The target is the copper binding protein CusF from Alphaproteobacteria.

Target sequence: MKKILPAILLAIATAGASQPAFAHGATQPKHGGIVSMSGETLFELVNAPTGIQLFVVDDDEPVVATAMTAKLSLDAGGKTQNIMLKPAAGNRFDGPVLKLKPGAKLGVLVIDKTSQAHLGTTFIIK

Starting antibody Fv, numbered sequentially along each chain: VH: QVQLVQSGAEVKKPGASVKVSCKASGYTSTNALSNWVRQAPGQGLEWMGLIGDGVPITNYAQKLQGRVTMTTDTSTSTAYMELRSLRSDDTAVYYCARKDSHSRDLYWGQGTLVTVSS VL: DIQMTQSPSSLSASVGDRVTITCKASQNEEISVGWYQQKPGKAPKRLIYSTSKLASGVPSRFSGSGSGTEFTLTISNLQPEDFATYYCQQDGDFTWTFGQGTKLEIK

Structure prediction before any mutation:
């Protein structure tokens, strides 16, 4: 079993926000977005009014966003737009407001600045 | 260990296109990045672009934008680079370099010589 | 785009020497620098990644260092098999940029 404890440890301090551990609930959104699993990496994409938010959990461990670079590639209607995300608090990366049409493909690439290892997935917008 | 085998040498005329393949074998992952690098005779290394397999990321060098197309075939673990409207200064050895997800290892193909002459 | 300017363009050294190759980035950012060795007719081989980390199987006589805009590859106790061309490479903004190369000739 995985690091169920980050939500649980936070839940010790914030019991009302307790969520099931990442075991079988790893595919459930934590931030109200859409989820994509790629190998052992969970990506959650939130299209908030203030802009795109991406949350990354690798092998049940939230990543450290400031240790990484992240890029989105939006392919809509045969046109590709590359968007660099900015690291934010915890495992969150922030981007601009995007108009996401059904059928659009949104590629995610995250690279660890130190190891140069990469993580990635594809979202298909409903 | 991952091994990369590229397609064979090609001779082309100016104005033609060439498509080079790069097949990975051995242990491979589902989210690979393939970089393409070329080297003209007696010259240094020039990055051409990056394509993901399992991750729809594509990024081309600015000077090649519009002339290059990179694709992948996930079922065969093969990356492709197509260069159109060939000119004599496109004569080079073309390399693929692959990195799998979560890996720090970088593997190179053996290179493909493309000669463009009239 | 970040440009990588490498120096010297060539150098000559004897077995046992210590040599240093320098690479300068056009922008002052926290970039990740790789170093590559290439022998005639062969694909490049990565020696160093992330500025200072040895790639798998690379002898410890190779070392990388640097920060800001200046980066170095040092080869200590130069061996006959180290005759090659060396390239620095920027890798950190979803693009690669290579330096022009340094040809190391061993007497």
């Amino acid at each position: 079993m995985k690091k169920i404890l980050p939500a649980i440890l936070l839940a010790i301090a914030t019991a009302g926000a307790s969520q099931p551990a990442f075991a079988h609930g790893a595919t459930q959104p934590k931030h109200g977005g859409i989820v994509s699993m790629s190998g052992e990496t969970l990506f959650e994409l939130v299209n908030a009014p203030t802009g795109i938010q991406l949350f990354v959990v690798d092998d049940d461990e939230p990543v450290v966003a400031t240790a990484m670079t992240a890029k989105l590639s939006l392919d809509a209607g045969g046109k590709t737009q590359n968007i660099m995300l900015k690291p934010a608090a915890g495992n969150r990366f922030d981007g601009p407001v995007l108009k996401l049409k059904p059928g659009a493909k949104l590629g995610v690439l995250v690279i660890d600045k130190t190891s140069q290892a990469h993580l990635g997935t594809t979202f298909i917008i409903k | 260990q991952v091994q990369l085998v590229q397609s064979g040498a090609e001779v082309k005329k100016p104005g033609a296109s060439v498509k080079v393949s790069c097949k990975a074998s051995g242990y491979t992952s589902t989210n690979a990045l393939s970089n393409w690098v070329r080297q003209a005779p007696g010259q240094g290394l020039e990055w051409m672009g990056l394509i993901g397999d399992g991750v729809p990321i594509t990024n081309y060098a600015q000077k090649l934008q519009g002339r290059v197309t990179m694709t992948t075939d996930t079922s065969t673990s093969t990356a492709y680079m197509e260069l159109r409207s060939l000119r004599s200064d496109d004569t080079a050895v073309y390399y693929c370099a692959r990195k799998d997800s979560h890996s720090r290892d970088l593997y190179w193909g053996q290179g493909t010589l493309v000669t463009v002459s009239s | 785009d970040i440009q990588m300017t490498q120096s010297p363009s060539s150098l000559s050294a004897s077995v046992g020497d210590r040599v240093t190759i320098t690479c300068k980035a056009s922008q002052n950012e926290e970039i990740s620098v790789g170093w590559y060795q290439q022998k005639p007719g062969k694909a490049p081989k990565r020696l160093i990644y992330s500025t200072s980390k040895l790639a798998s199987g690379v002898p410890s006589r190779f070392s990388g260092s640097g920060s800001g805009t200046e980066f170095t590859l040092t080869i200590s106790n130069l061996q006959p098999e180290d005759f090659a061309t060396y390239y620095c490479q920027q890798d950190g903004d979803f693009t690669w940029t290579f330096g022009q190369g340094t040809k190391l000739e061993i007497k």

Every structure and every effect on binding described here is predicted by computation, and none has been measured.

What happens with heavy S103L + light F94L? The pair is predicted to weaken binding. In the starting design, light Phe94 in CDR-L3 rests against a broad patch of the target made of Thr69, Ala70, Lys71, Met84, Leu109 and Ile111, while heavy Ser103 in CDR-H3 only grazes the target's Ala117. The candidate has no dependable pose from which to read new contacts. Leucine may cover that patch less well than a flat aromatic ring, but the added bulk at heavy 103 could also be responsible. The starting design remains the working design.

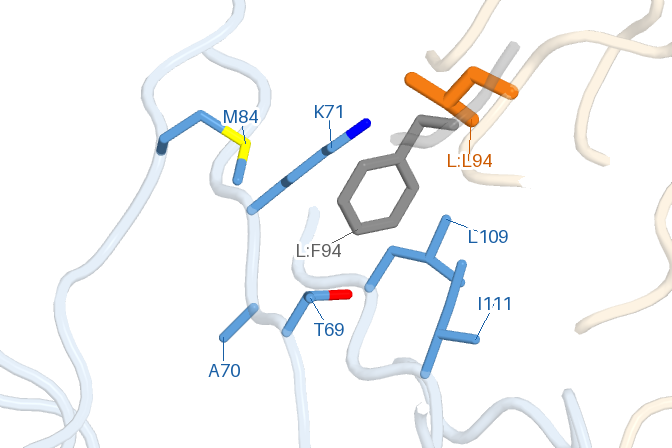
Light F94L beside target Thr69, Ala70, Lys71, Met84, Leu109 and Ile111, with the old side chain in gray, the new one in orange and the target's residues in blue. Each close-up shows one of several predicted models, with close polar atoms joined by dashes; some don't hold up in repeat predictions, and the text doesn't count them.

How does heavy L33N fare? It is computed to be unfavorable and is not kept. Heavy Leu33 in CDR-H1 lies against the target's Leu109 and His118, and with asparagine there the complex cannot be modelled with confidence. The two side chains are similar in size, so the likely difficulty is a polar amide on a surface that suits hydrocarbon.

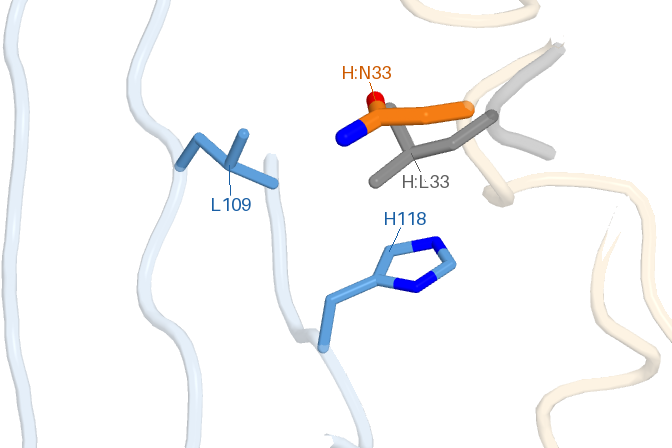
Heavy L33N near target Leu109 and His118, with the candidate laid onto the earlier design's pose.

What about heavy N59R + light Y49F? Together they are predicted to be deleterious, and both are dropped. Heavy Asn59 in CDR-H2 brushes the target's Lys71 and Asn82, and light Tyr49, a framework residue, leans on the target's Ser115. No reliable arrangement emerges after the changes. Arginine could bring a positive charge too near Lys71, and phenylalanine gives up the tyrosine hydroxyl, but this candidate cannot separate the two effects.

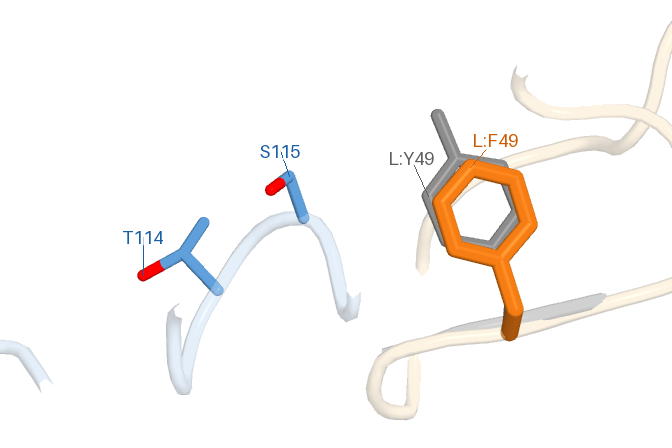
Light Y49F near target Thr114 and Ser115, with the candidate superimposed on the earlier design's pose.

What does heavy N31Y do? This change is predicted to be harmful. Heavy Asn31 in CDR-H1 hydrogen-bonds to the target's Ser38 and, through its own backbone, to the target's His118. The tyrosine candidate's placement is uncertain. Tyrosine can form hydrogen bonds too, but its hydroxyl sits at the far end of a rigid ring and probably cannot stand in for a short amide. Asn31 stays.

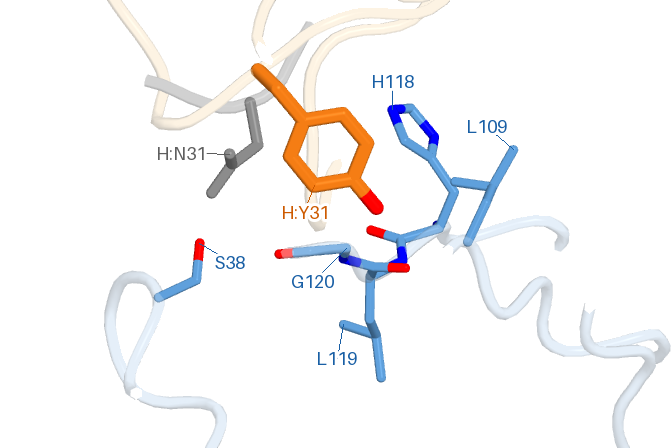
Heavy N31Y with target Ser38, Leu109, His118, Leu119 and Gly120.

Where does heavy K99A lead? Binding is predicted to weaken, so the working design keeps its lysine. Heavy Lys99 in CDR-H3 donates a hydrogen bond to the backbone of the target's Gln116. Alanine has neither the reach nor the amino group to do this, which may be why the candidate fails to settle into a clear pose.

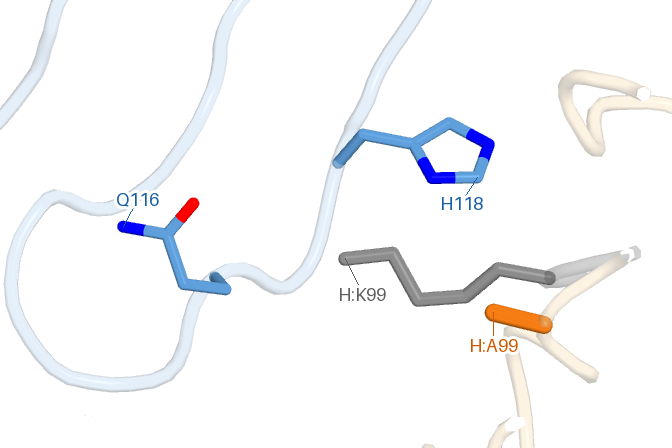
Heavy K99A near target Gln116 and His118, with the candidate placed on the earlier design's pose.

How does heavy S101I turn out? The computed effect is unfavorable, and the change is set aside. Heavy Ser101 in CDR-H3 hydrogen-bonds to the backbone of the target's His118, whereas the isoleucine candidate yields no trustworthy contacts. Exposed backbone generally needs a polar partner. Isoleucine offers none, and its branching close to the main chain may also fit poorly here.

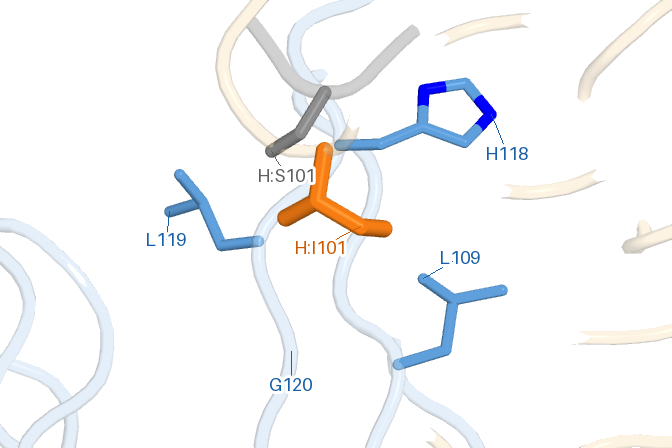
Heavy S101I among target Leu109, His118, Leu119 and Gly120.

What is the effect of heavy L33G? Glycine is predicted to be deleterious and is not adopted. It removes the side chain that meets the target's Leu109 and His118, and the modelled complex becomes uncertain. An empty space and a more flexible loop are both plausible causes. Taken with the asparagine result, this suggests that the position needs nonpolar bulk.

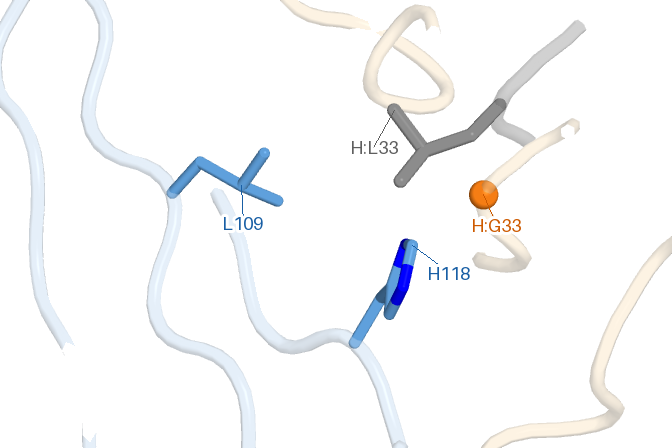
Heavy L33G overlaid on the earlier design's pose, next to target Leu109 and His118.

What comes of light D91L? It is predicted to weaken binding, leaving the working design as it was. Light Asp91 in CDR-L3 makes only glancing contact with the target's Gln116, yet the leucine candidate has no convincing pose. So faint a contact does not explain the result. The aspartate might help to hold the neighboring loops in shape, though that is conjecture.

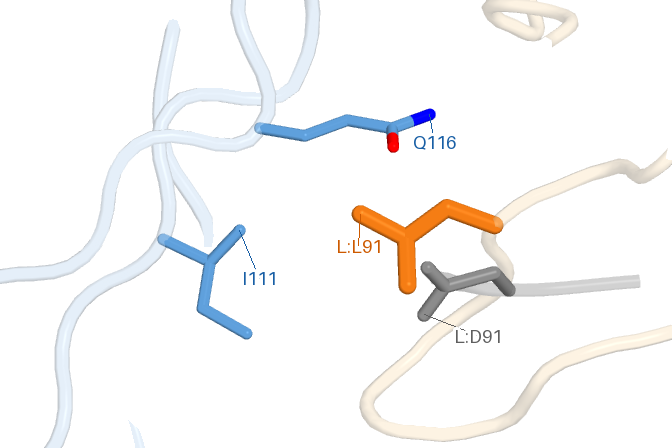
Light D91L with target Ile111 and Gln116.

And heavy N31Y + heavy N59Y? This combination is computed to be unfavorable, and neither change goes forward. It replaces both the asparagine that bonds to the target's Ser38 and the one that skims the target's Lys71 and Asn82, and no well-defined complex results. Since N31Y is already predicted to be harmful alone, it could account for the outcome. Tyrosine at heavy 59 does not rescue it, but its own effect is unknown.

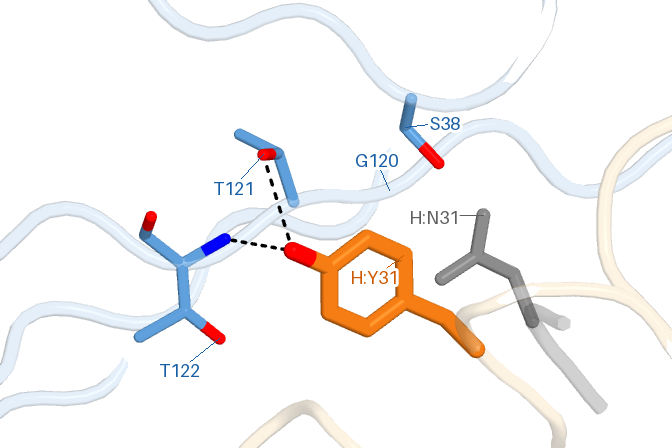
Heavy N31Y alongside target Ser38, Gly120, Thr121 and Thr122.

How does light S50H compare with the working design? It is predicted to be about neutral. Light Ser50 in CDR-L2 hydrogen-bonds to the backbone of the target's Thr114. Histidine bonds to the backbone of the adjacent Lys113 instead and lies against both of these loop residues. Elsewhere, heavy Lys99 gains packing with the target's Gln116, and light Asp93 with the target's Met84. The loop appears to accept either polar side chain, and the extra contacts bring no clear advantage, so Ser50 is retained.

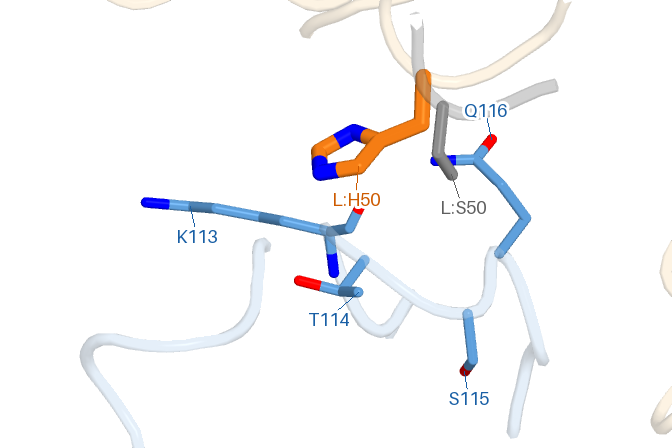
Light S50H beside target Lys113, Thr114, Ser115 and Gln116.

What follows from heavy L33Y + heavy S101A? The two together are predicted to be harmful and are discarded. Both residues originally meet the target's His118, Leu33 by packing against it and Leu109, and Ser101 by bonding to its backbone. The candidate's position on the target is unresolved. Tyrosine may be too large for the leucine's space, and alanine cannot make the serine's hydrogen bond; either or both could matter.

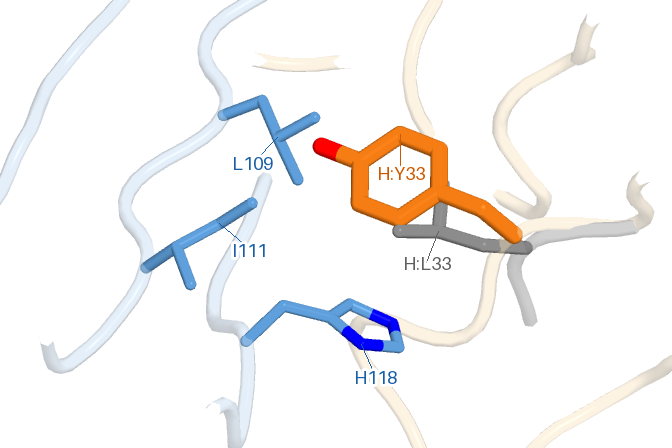
Heavy L33Y near target Leu109, Ile111 and His118, with the candidate set onto the earlier design's pose.

What does heavy H102R bring? It is predicted to strengthen binding, and this candidate becomes the working design. Heavy His102 in CDR-H3 hydrogen-bonds to the target's Asp58, pairs backbone to backbone with His118 and touches Leu119. Arginine forms a salt bridge with Asp58 and a hydrogen bond to the target's Thr41, although the His118 and Leu119 contacts are not evident in this model. The backbone of heavy Thr58 also gains a hydrogen bond to the target's Asn82. Arginine is longer than histidine and reliably positive, which probably makes it a better partner for the aspartate.

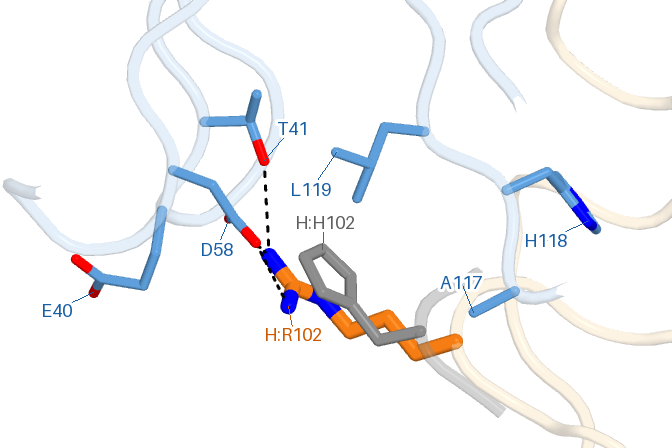
Heavy H102R with target Glu40, Thr41, Asp58, Ala117, His118 and Leu119.

What happens when heavy P56F + light E30D is added? The pair is computed to be strongly favorable, and both changes join H102R in the working design. Heavy Pro56 in CDR-H2 sits on the target's Gly107 and Thr122, with a backbone hydrogen bond to Ser73. Phenylalanine keeps that packing and spreads onto Ser73, Leu74, Asp75 and Lys105, and its backbone now bonds to Thr122 instead. Light Glu30 in CDR-L1 has no lasting contact with the target, and aspartate there just reaches the target's Lys113. Light Tyr49 also regains its contact with the target's Ser115.

A ring lying across the target's strands, over the space that a glycine leaves open, is a plausible source of the gain. Neither change is tested alone, however, so the credit belongs to the pair.

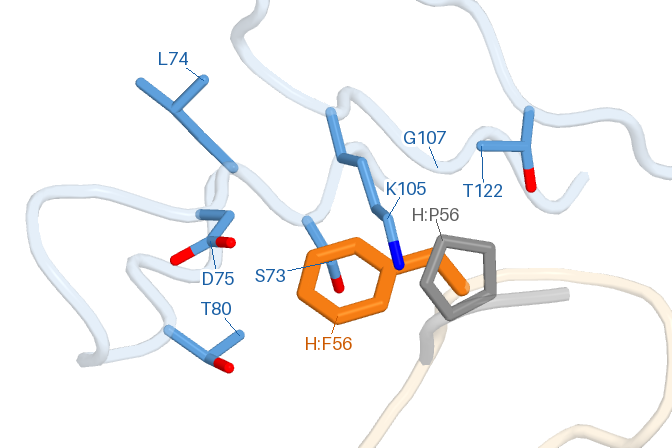
Heavy P56F against target Ser73, Leu74, Asp75, Thr80, Lys105, Gly107 and Thr122.

What is the result of heavy S101E? Glutamate is predicted to be beneficial and is carried forward. In the working design, heavy Ser101 touches the target's His118 and hydrogen-bonds to its backbone. Glutamate lies along His118 and Leu119 and bonds to the backbone of Gly120, while heavy Lys99 gains packing with His118. Its unbranched stem and polar tip seem to let it cover more of the strand while still engaging the backbone. Isoleucine, tried on the starting design, supplies bulk without such a tip.

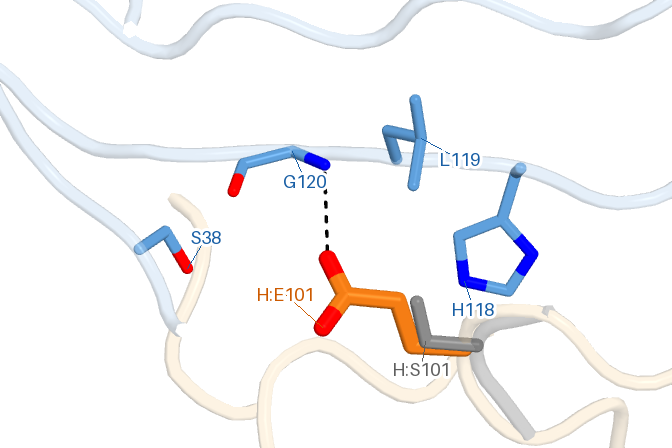
Heavy S101E with target Ser38, His118, Leu119 and Gly120.

Which design comes out best? It is the one carrying heavy P56F + heavy S101E + heavy H102R + light E30D, which is predicted to bind far better than the start. Its interface is modelled with confidence, and in it heavy Arg102 shows the backbone pairing with the target's His118 and the packing on Leu119 that histidine had.

Final sequence: VH: QVQLVQSGAEVKKPGASVKVSCKASGYTSTNALSNWVRQAPGQGLEWMGLIGDGVFITNYAQKLQGRVTMTTDTSTSTAYMELRSLRSDDTAVYYCARKDERSRDLYWGQGTLVTVSS VL: DIQMTQSPSSLSASVGDRVTITCKASQNEDISVGWYQQKPGKAPKRLIYSTSKLASGVPSRFSGSGSGTEFTLTISNLQPEDFATYYCQQDGDFTWTFGQGTKLEIK

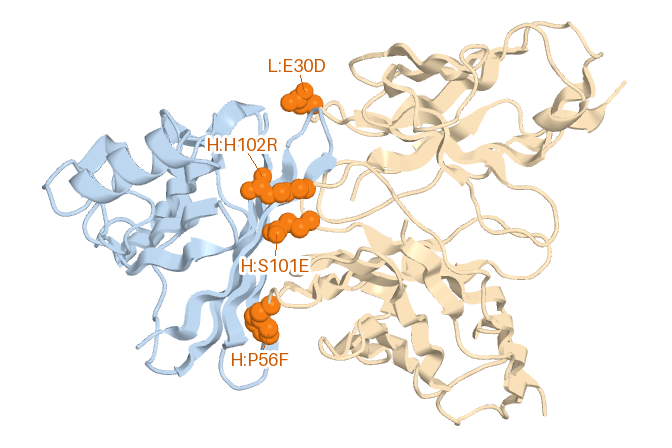
The whole final complex, with the target in pale blue, the binder in pale orange and the side chains that differ from the start as orange spheres.

So what does this target want from a binder? Along the target strand from Gln116 to Thr122, the predictions favor polar side chains that reach its backbone: lysine at heavy 99, glutamate at heavy 101 and asparagine at heavy 31, which also bonds to the target's Ser38. They favor arginine at heavy 102, facing the target's Asp58 and Thr41, and leucine at heavy 33, against Leu109 and His118. The best design also lays aromatic rings on broad patches, heavy Phe56 around the target's Gly107 and light Phe94 around Met84 and Ile111, though both positions are changed only in pairs. Light 50 accepts serine or histidine beside the target's Lys113 and Thr114.

The predictions argue against tyrosine at heavy 31, asparagine or glycine at heavy 33, alanine at heavy 99 and isoleucine at heavy 101. They also disfavor leucine at light 91, a reminder that a residue with little target contact is not necessarily free to change.